Minibinder design against a bacterial translation initiation inhibitor

Target sequence: MGIPTFMMFDAAPDACAPYSHVVESDGWLWITGQMPNYPDDHAKPLPDGIEAQTRNVMHNLEIVLGELGIGFGNVVQTRAFLTEFKRDYESFNGVYKSYFEPGKLPARTCIGVTALALDALVEVDFVARRP

Starting binder, 94 residues: DRVDSAPALLELAAERAPIFGVDLDPARFELLSDSADGNGRRARFYDARERIRVTVTARRTRFRGRPAYRVAIEIELADGVRPLTILYVFIEAR

Modelled complex:
């Protein structure tokens, strides 16, 4: 019987709301959505534009994966949320795909949303599987 | 020093547990084991009243370019739920 582990990591950006950074059950890992903020300076303004913000989001997810001892190759599902979907979709995809090996792209939902915290352009979450 | 004894490790666990909505009373915990070497310390504790087990593992590492301990705090609650938090405690040079 798999009993969930609820995890918080000080290396990842501050979790000011009621959630866990990661919940693990039976080798499955549900990883909280990451914003394009900076993990070592939470007051620093977000960078301009979808490409820089996507890199920041993926960096924050990489920190969490690192604390779990896994990598992007262990990600099986992603959800991506864009506030300017029609404008940013292609540029988001260009940056996003560079983090995954060919043939190992996760399942994905990518949708437009009205708004994200911090006036962010993008948020991404992961489901991963331990090897 | 926040990682140089079993009581210090337990105090760290008690300080961090509220992020999970868990209240640990250090006075109720019995020390089950305490091992230390040049790379760190691992201590395990048990609260028989609440049936809570705590394991704190501190290991030497580098974090943001500075020497530190990576401290993993594992809590096992009576119902088997296991919160885990990891923090970094910087090592002060003298």
């Amino acid at each position: 019987m798999g009993i969930p582990t609820f995890m918080m990591f000080d290396a990842a950006p501050d979790a000011c709301a009621p959630y866990s950074h990661v919940v693990e059950s039976d080798g499955w890992l549900w990883i909280t959505g990451q914003m394009p903020n900076y993990p070592d300076d939470h007051a620093k303004p977000l960078p301009d534009g979808i490409e820089a913000q996507t890199r920041n989001v993926m960096h924050n997810l990489e920190i969490v994966l690192g604390e779990l001892g896994i990598g992007f190759g262990n990600v099986v599902q992603t959800r991506a949320f864009l506030t300017e979907f029609k404008r940013d979709y292609e540029s988001f995809n260009g940056v996003y795909k560079s983090y995954f090996e060919p043939g190992k792209l996760p399942a994905r939902t990518c949708i437009g949303v009205t708004a994200l915290a911090l006036d962010a352009l993008v948020e991404v979450d992961f489901v991963a599987r331990r090897p | 020093d926040r990682v140089d004894s079993a009581p210090a490790l337990l105090e760290l666990a008690a300080e961090r547990a509220p992020i999970f909505g868990v209240d640990l009373d250090p006075a109720r915990f019995e020390l089950l084991s305490d091992s230390a070497d040049g790379n760190g310390r691992r201590a395990r504790f048990y609260d028989a009243r609440e049936r809570i087990r705590v394991t704190v593992t501190a290991r030497r590492t580098r974090f943001r370019g500075r020497p530190a301990y990576r401290v993993a705090i594992e809590i096992e609650l009576a119902d088997g739920v296991r919160p885990l938090t990891i923090l970094y405690v910087f090592i002060e040079a003298r």

The site centered on a target strand, Thr5 to Phe9, with loop residues Asp10, Ala11 and Asp40 and helix residue Glu67 nearby. The binder's fifth strand paired with that strand, its Leu84 and Ile86 making backbone hydrogen bonds to the target's Phe6, Met8 and Asp10. All structures here were modeled, so every binding effect is a prediction rather than a measurement. Each step made substitutions in the best design so far and was compared against it.

Step 1. Tyrosine in place of both Phe63 and Arg82 was predicted to be unfavorable for binding. Phe63, on the binder's third strand, had packed against target Ala11, while Arg82, on the fifth, had only grazed target Ile3 to Phe6. The variant could not be placed reliably, leaving the cause unclear.

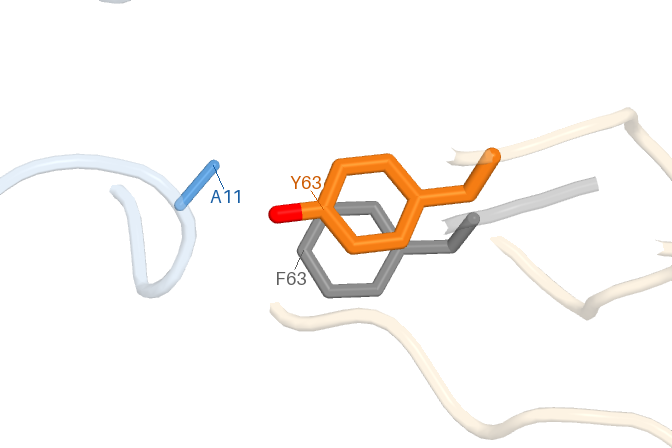
Tyrosine in place of Phe63 near target Ala11, with the old side chain gray, the new one orange and target residues blue. Dashes in these pictures mark polar contacts in a single prediction; the text goes by what most predictions agree on, which may be fewer bonds.

Step 2. Taken together, isoleucine in place of Leu84 and histidine in place of Tyr88 appeared to disfavor binding in the model. Both sat on the fifth strand. Leu84 had packed against target Thr5 and Met7, and Tyr88 had packed against and hydrogen-bonded to target Glu67. No dependable complex emerged; the shorter histidine may have fallen short of the glutamate.

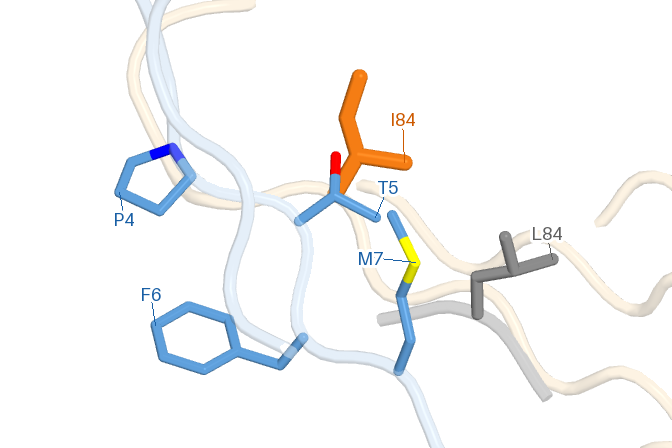
Isoleucine in place of Leu84, overlaid on the earlier pose beside target Pro4 to Met7.

Step 3. Methionine in place of Arg82 and isoleucine in place of Leu87 were expected to lower affinity for the target. The first removed a charge, and the second moved the branch point of a fifth-strand side chain that had rested on target Asp10. The binding mode became uncertain, and the old contacts did not explain why.

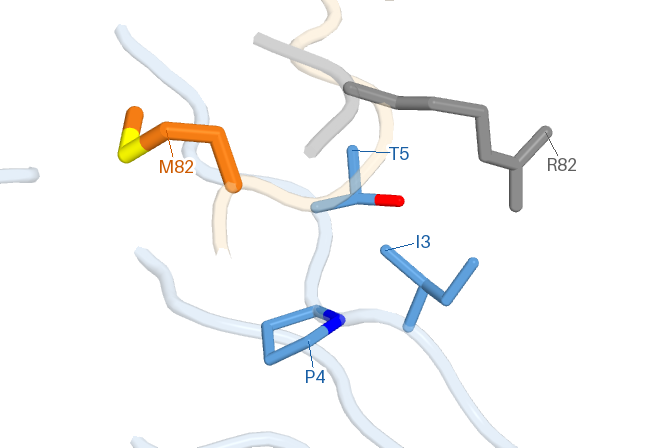
Methionine in place of Arg82, overlaid on the earlier pose beside target Ile3 to Thr5.

Step 4. With glutamine in place of Arg64 and glutamate in place of Arg82, predicted affinity fell. Arg64, in a binder loop, had lain against target Asp40. The model settled on no clear placement. Losing two positive charges and adding a negative one may have suited this acidic site poorly.

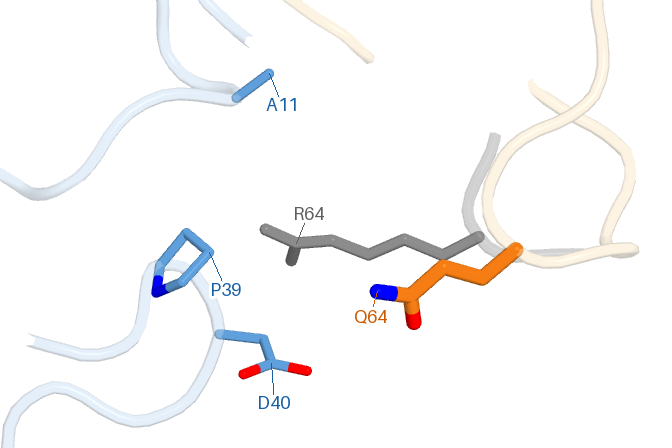
Glutamine in place of Arg64, overlaid on the earlier pose near target Ala11, Pro39 and Asp40.

Step 5. Phenylalanine in place of Arg64, with isoleucine in place of Val81, was computed to be unfavorable for binding. Val81, on the fifth strand, had packed against target Phe6. The new contacts could not be trusted, but a neutral ring was plausibly a poorer neighbor than arginine for target Asp40.

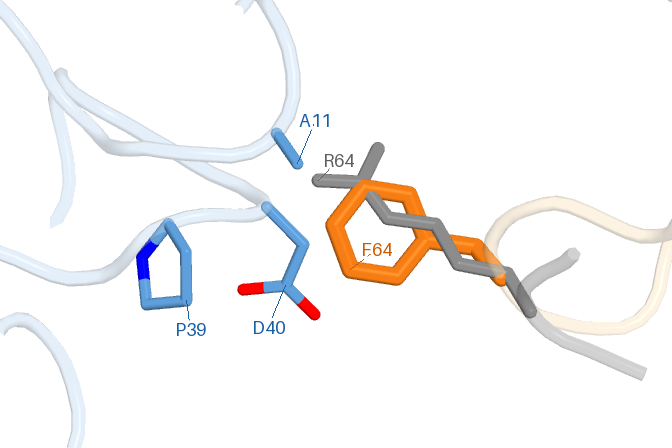
Phenylalanine in place of Arg64 near target Ala11, Pro39 and Asp40.

Step 6. As a pair, tyrosines in place of Arg64 and Thr85 appeared to disfavor modeled binding. Thr85, on the fifth strand, had hydrogen-bonded to the backbone of target Met8. The complex was poorly defined, and either the bulk at 85 or the lost charge at 64 could have been responsible.

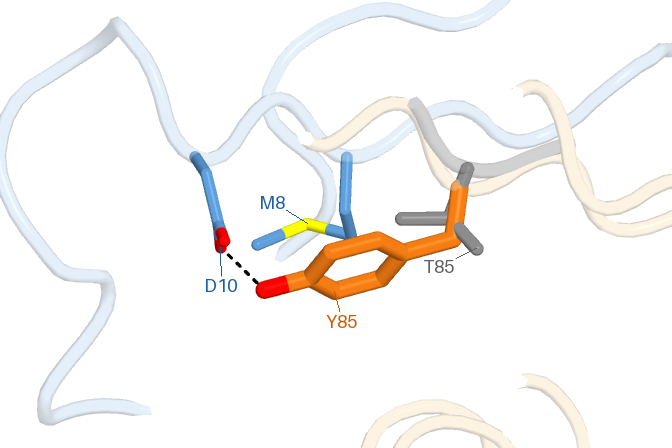
Tyrosine in place of Thr85 beside target Met8 and Asp10.

Step 7. Valine in place of Ile19 and tyrosine in place of Phe20 were expected to lower affinity. Both original residues, on the binder's first helix, had packed against target Met8. Shrinking one and adding a hydroxyl to the other gave no credible pose, for reasons the contacts left open. The starting binder remained the best design so far.

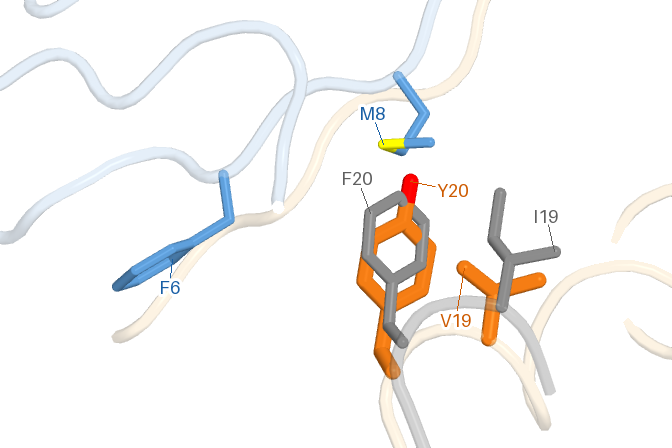
Valine and tyrosine in place of Ile19 and Phe20, overlaid on the earlier pose near target Phe6 and Met8.

Step 8. With serine in place of Ala27 and arginine in place of Thr85, predicted affinity rose sharply. Loop position 27 made no lasting target contact before or after. Position 85 traded its hydrogen bond to the backbone of target Met8 for a salt bridge with target Asp10. That charge pairing was the likelier cause, although it was not tested alone. Both substitutions were carried forward.

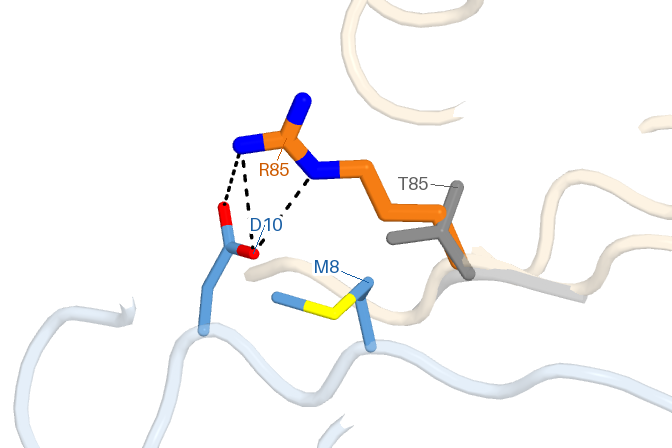
Arginine in place of Thr85 beside target Met8 and Asp10.

Step 9. Tryptophan in place of Phe20, with leucine in place of Ile86, was predicted to be strongly unfavorable for binding. Phe20 had touched target Met8, and Ile86 had packed against target Phe9 within the paired strands. No reliable complex resulted. The larger ring may have crowded the site, or leucine, which lacks isoleucine's strand-favoring beta branch, may have loosened the pairing.

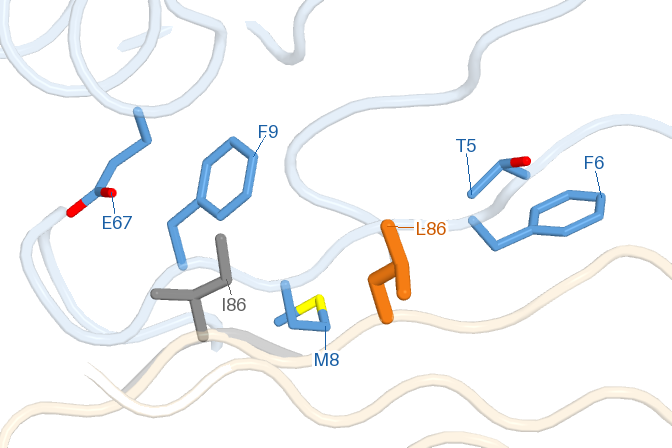
Leucine in place of Ile86, overlaid on the earlier pose near target Met8, Phe9 and Glu67.

Step 10. Taken together, phenylalanine in place of Pro83 and proline in place of Arg85 appeared to disfavor binding heavily in the model. Pro83, on the fifth strand, had only brushed target Phe6, while Arg85 had formed the salt bridge with target Asp10. The placement became uncertain. Proline at 85 removed the charge and, lacking a backbone NH, could have distorted the strand.

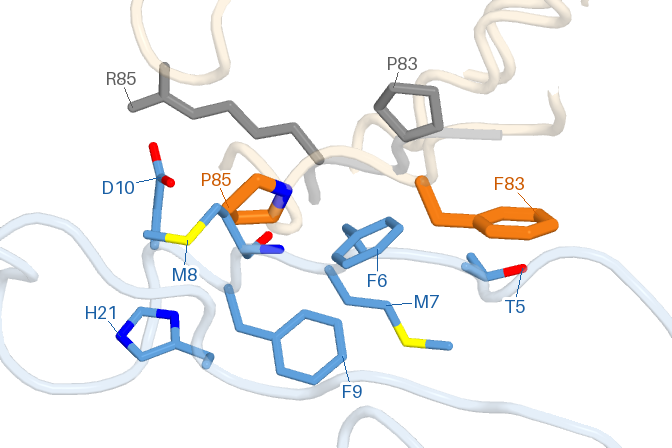
Phenylalanine and proline in place of Pro83 and Arg85, overlaid on the earlier pose along target Thr5 to Asp10.

Step 11. Tryptophan in place of Phe45 and phenylalanine in place of Pro83 were expected to raise affinity greatly. Position 45, on the second strand, had no steady target contact either way. Phe83 now packed against target Phe6. The binder's Arg82 gained a backbone hydrogen bond to target Pro4 and packing against target Thr5, and its Ile86 reached target Glu67.

Removing proline probably let the strands pair further while adding aromatic contact, though Trp45 may have contributed. The result also pointed to Pro85 as the likelier problem in step 10. Both substitutions were carried forward.

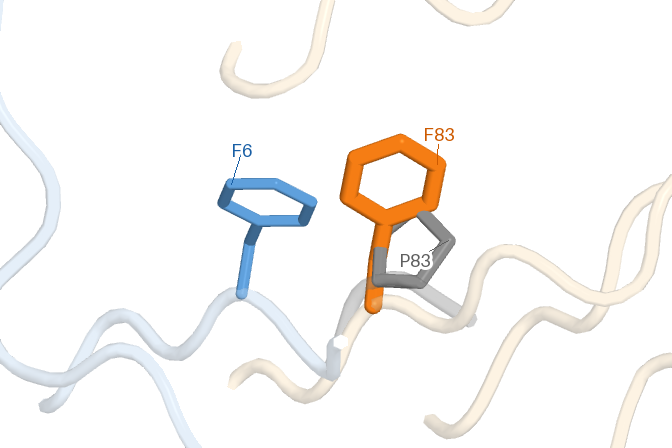
Phenylalanine in place of Pro83 beside target Phe6.

Step 12. With lysine in place of both Phe83 and Tyr88, predicted affinity fell steeply. The rings had packed against the target, Phe83 on Phe6 and Tyr88 on Ala11 and Glu67, and the variant had no well-defined pose. Flexible, charged chains apparently could not replace that packing, even with an acidic partner nearby.

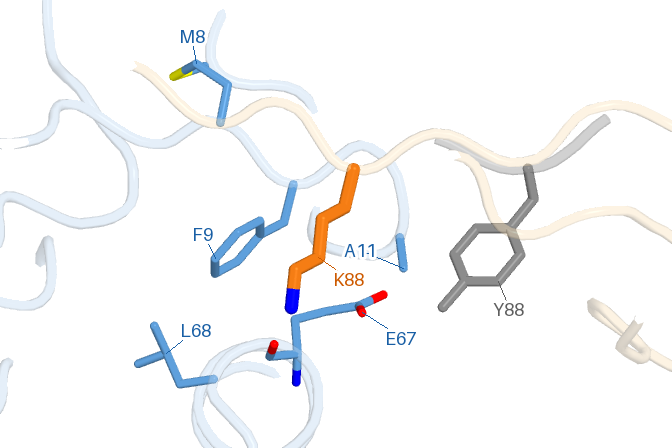
Lysine in place of Tyr88, overlaid on the earlier pose near target Phe9, Ala11 and Glu67.

Step 13. Tryptophan in place of Phe63, with aspartate in place of Tyr88, was computed to be highly unfavorable for binding. Trp63 still packed against target Ala11. Asp88 lost all of tyrosine's steady contacts, and the binder's Ile86 lost its packing on target Glu67. A short acid facing a glutamate was the more plausible culprit.

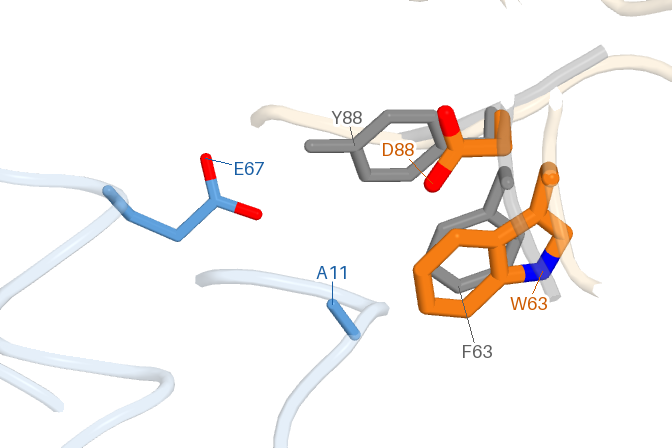
Tryptophan and aspartate in place of Phe63 and Tyr88 near target Ala11 and Glu67.

Step 14. In combination, isoleucine in place of Phe20 and glutamine in place of Leu87 appeared to disfavor modeled binding. Gln87 still rested on target Asp10, but binder positions 19 and 20 both lost contact with target Met8, and Tyr88 left target Ala11. These losses suggested a looser fit without identifying which substitution mattered.

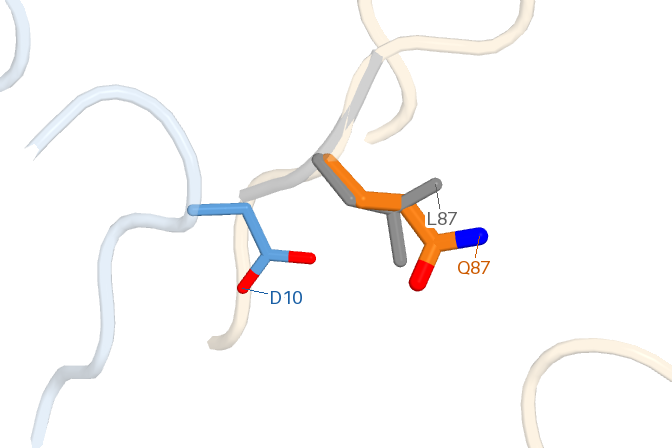
Glutamine in place of Leu87 beside target Asp10.

Step 15. Methionine in place of Phe20 and valine in place of Ile86 were expected to leave affinity about intact. The Met8 and Ala11 contacts lost in step 14 disappeared here too. Val86, still beta-branched, kept the backbone bonds and packing on target Phe9 but no longer reached target Glu67.

The binder's Arg16 gained a salt bridge with target Asp10, and its Leu84 gained packing on target Phe9, perhaps compensating. The best design so far was unchanged.

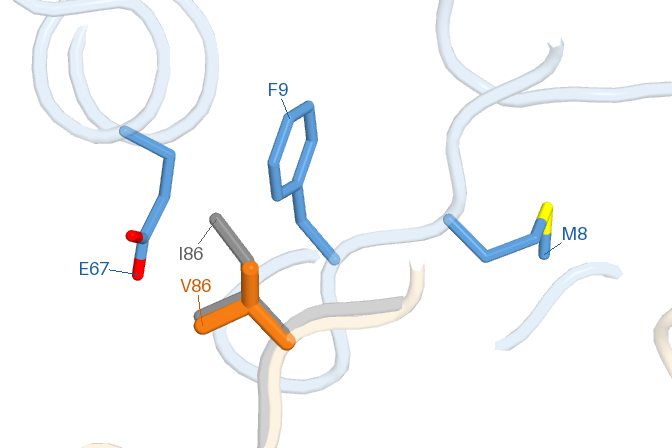
Valine in place of Ile86 near target Met8, Phe9 and Glu67.

Step 16. With histidine in place of Arg64 and glutamate in place of Leu87, predicted affinity dropped sharply. Arg64 had hydrogen-bonded to the backbone of target Pro39 and packed against target Asp40, and Leu87 had lain on target Asp10. No trustworthy pose remained. Histidine is shorter and mostly neutral, and glutamate may have repelled Asp10.

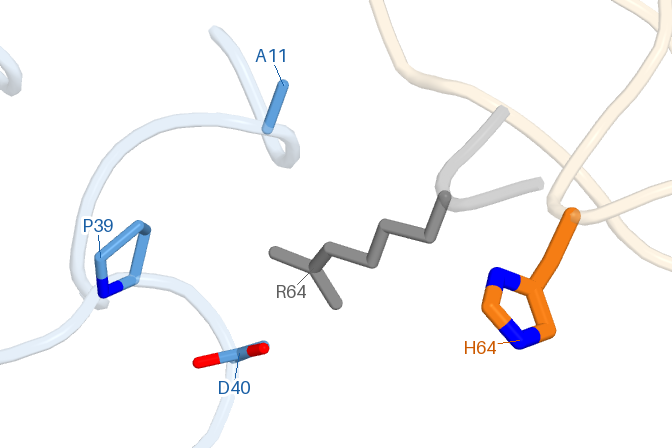
Histidine in place of Arg64, overlaid on the earlier pose near target Ala11, Pro39 and Asp40.

The best design overall came from step 11 and carried Ser27, Trp45, Phe83 and Arg85. It had a confidently modeled interface and was predicted to bind far better than the starting binder.

Final sequence: DRVDSAPALLELAAERAPIFGVDLDPSRFELLSDSADGNGRRARWYDARERIRVTVTARRTRFRGRPAYRVAIEIELADGVRFLRILYVFIEAR

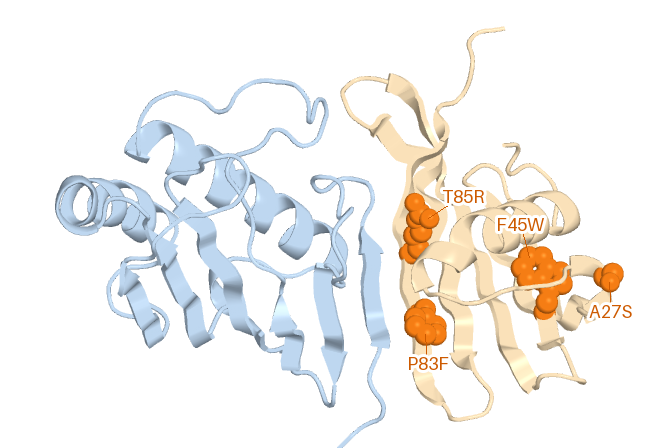
The final complex, with the target pale blue, the binder pale orange and side chains that differ from the start as orange spheres.

For this target, the predictions favored a binder strand paired with target Pro4 to Asp10 through the backbones of positions 82, 84 and 86. They favored an aromatic ring at 83 against target Phe6, arginine at 85 for target Asp10, a beta-branched hydrophobic residue at 86 against target Phe9, and tyrosine at 88 against target Ala11 and Glu67.

Around that strand, the best model kept binder Arg64 by target Asp40 and Arg70 paired with target Glu67. Helix packing on target Met8 seemed more dispensable. Variants fared worse when they put proline at 85, placed acids at 87 or 88, or replaced Arg64, Arg82 or Tyr88. Because every substitution came with a partner, these single-position preferences remained inferences.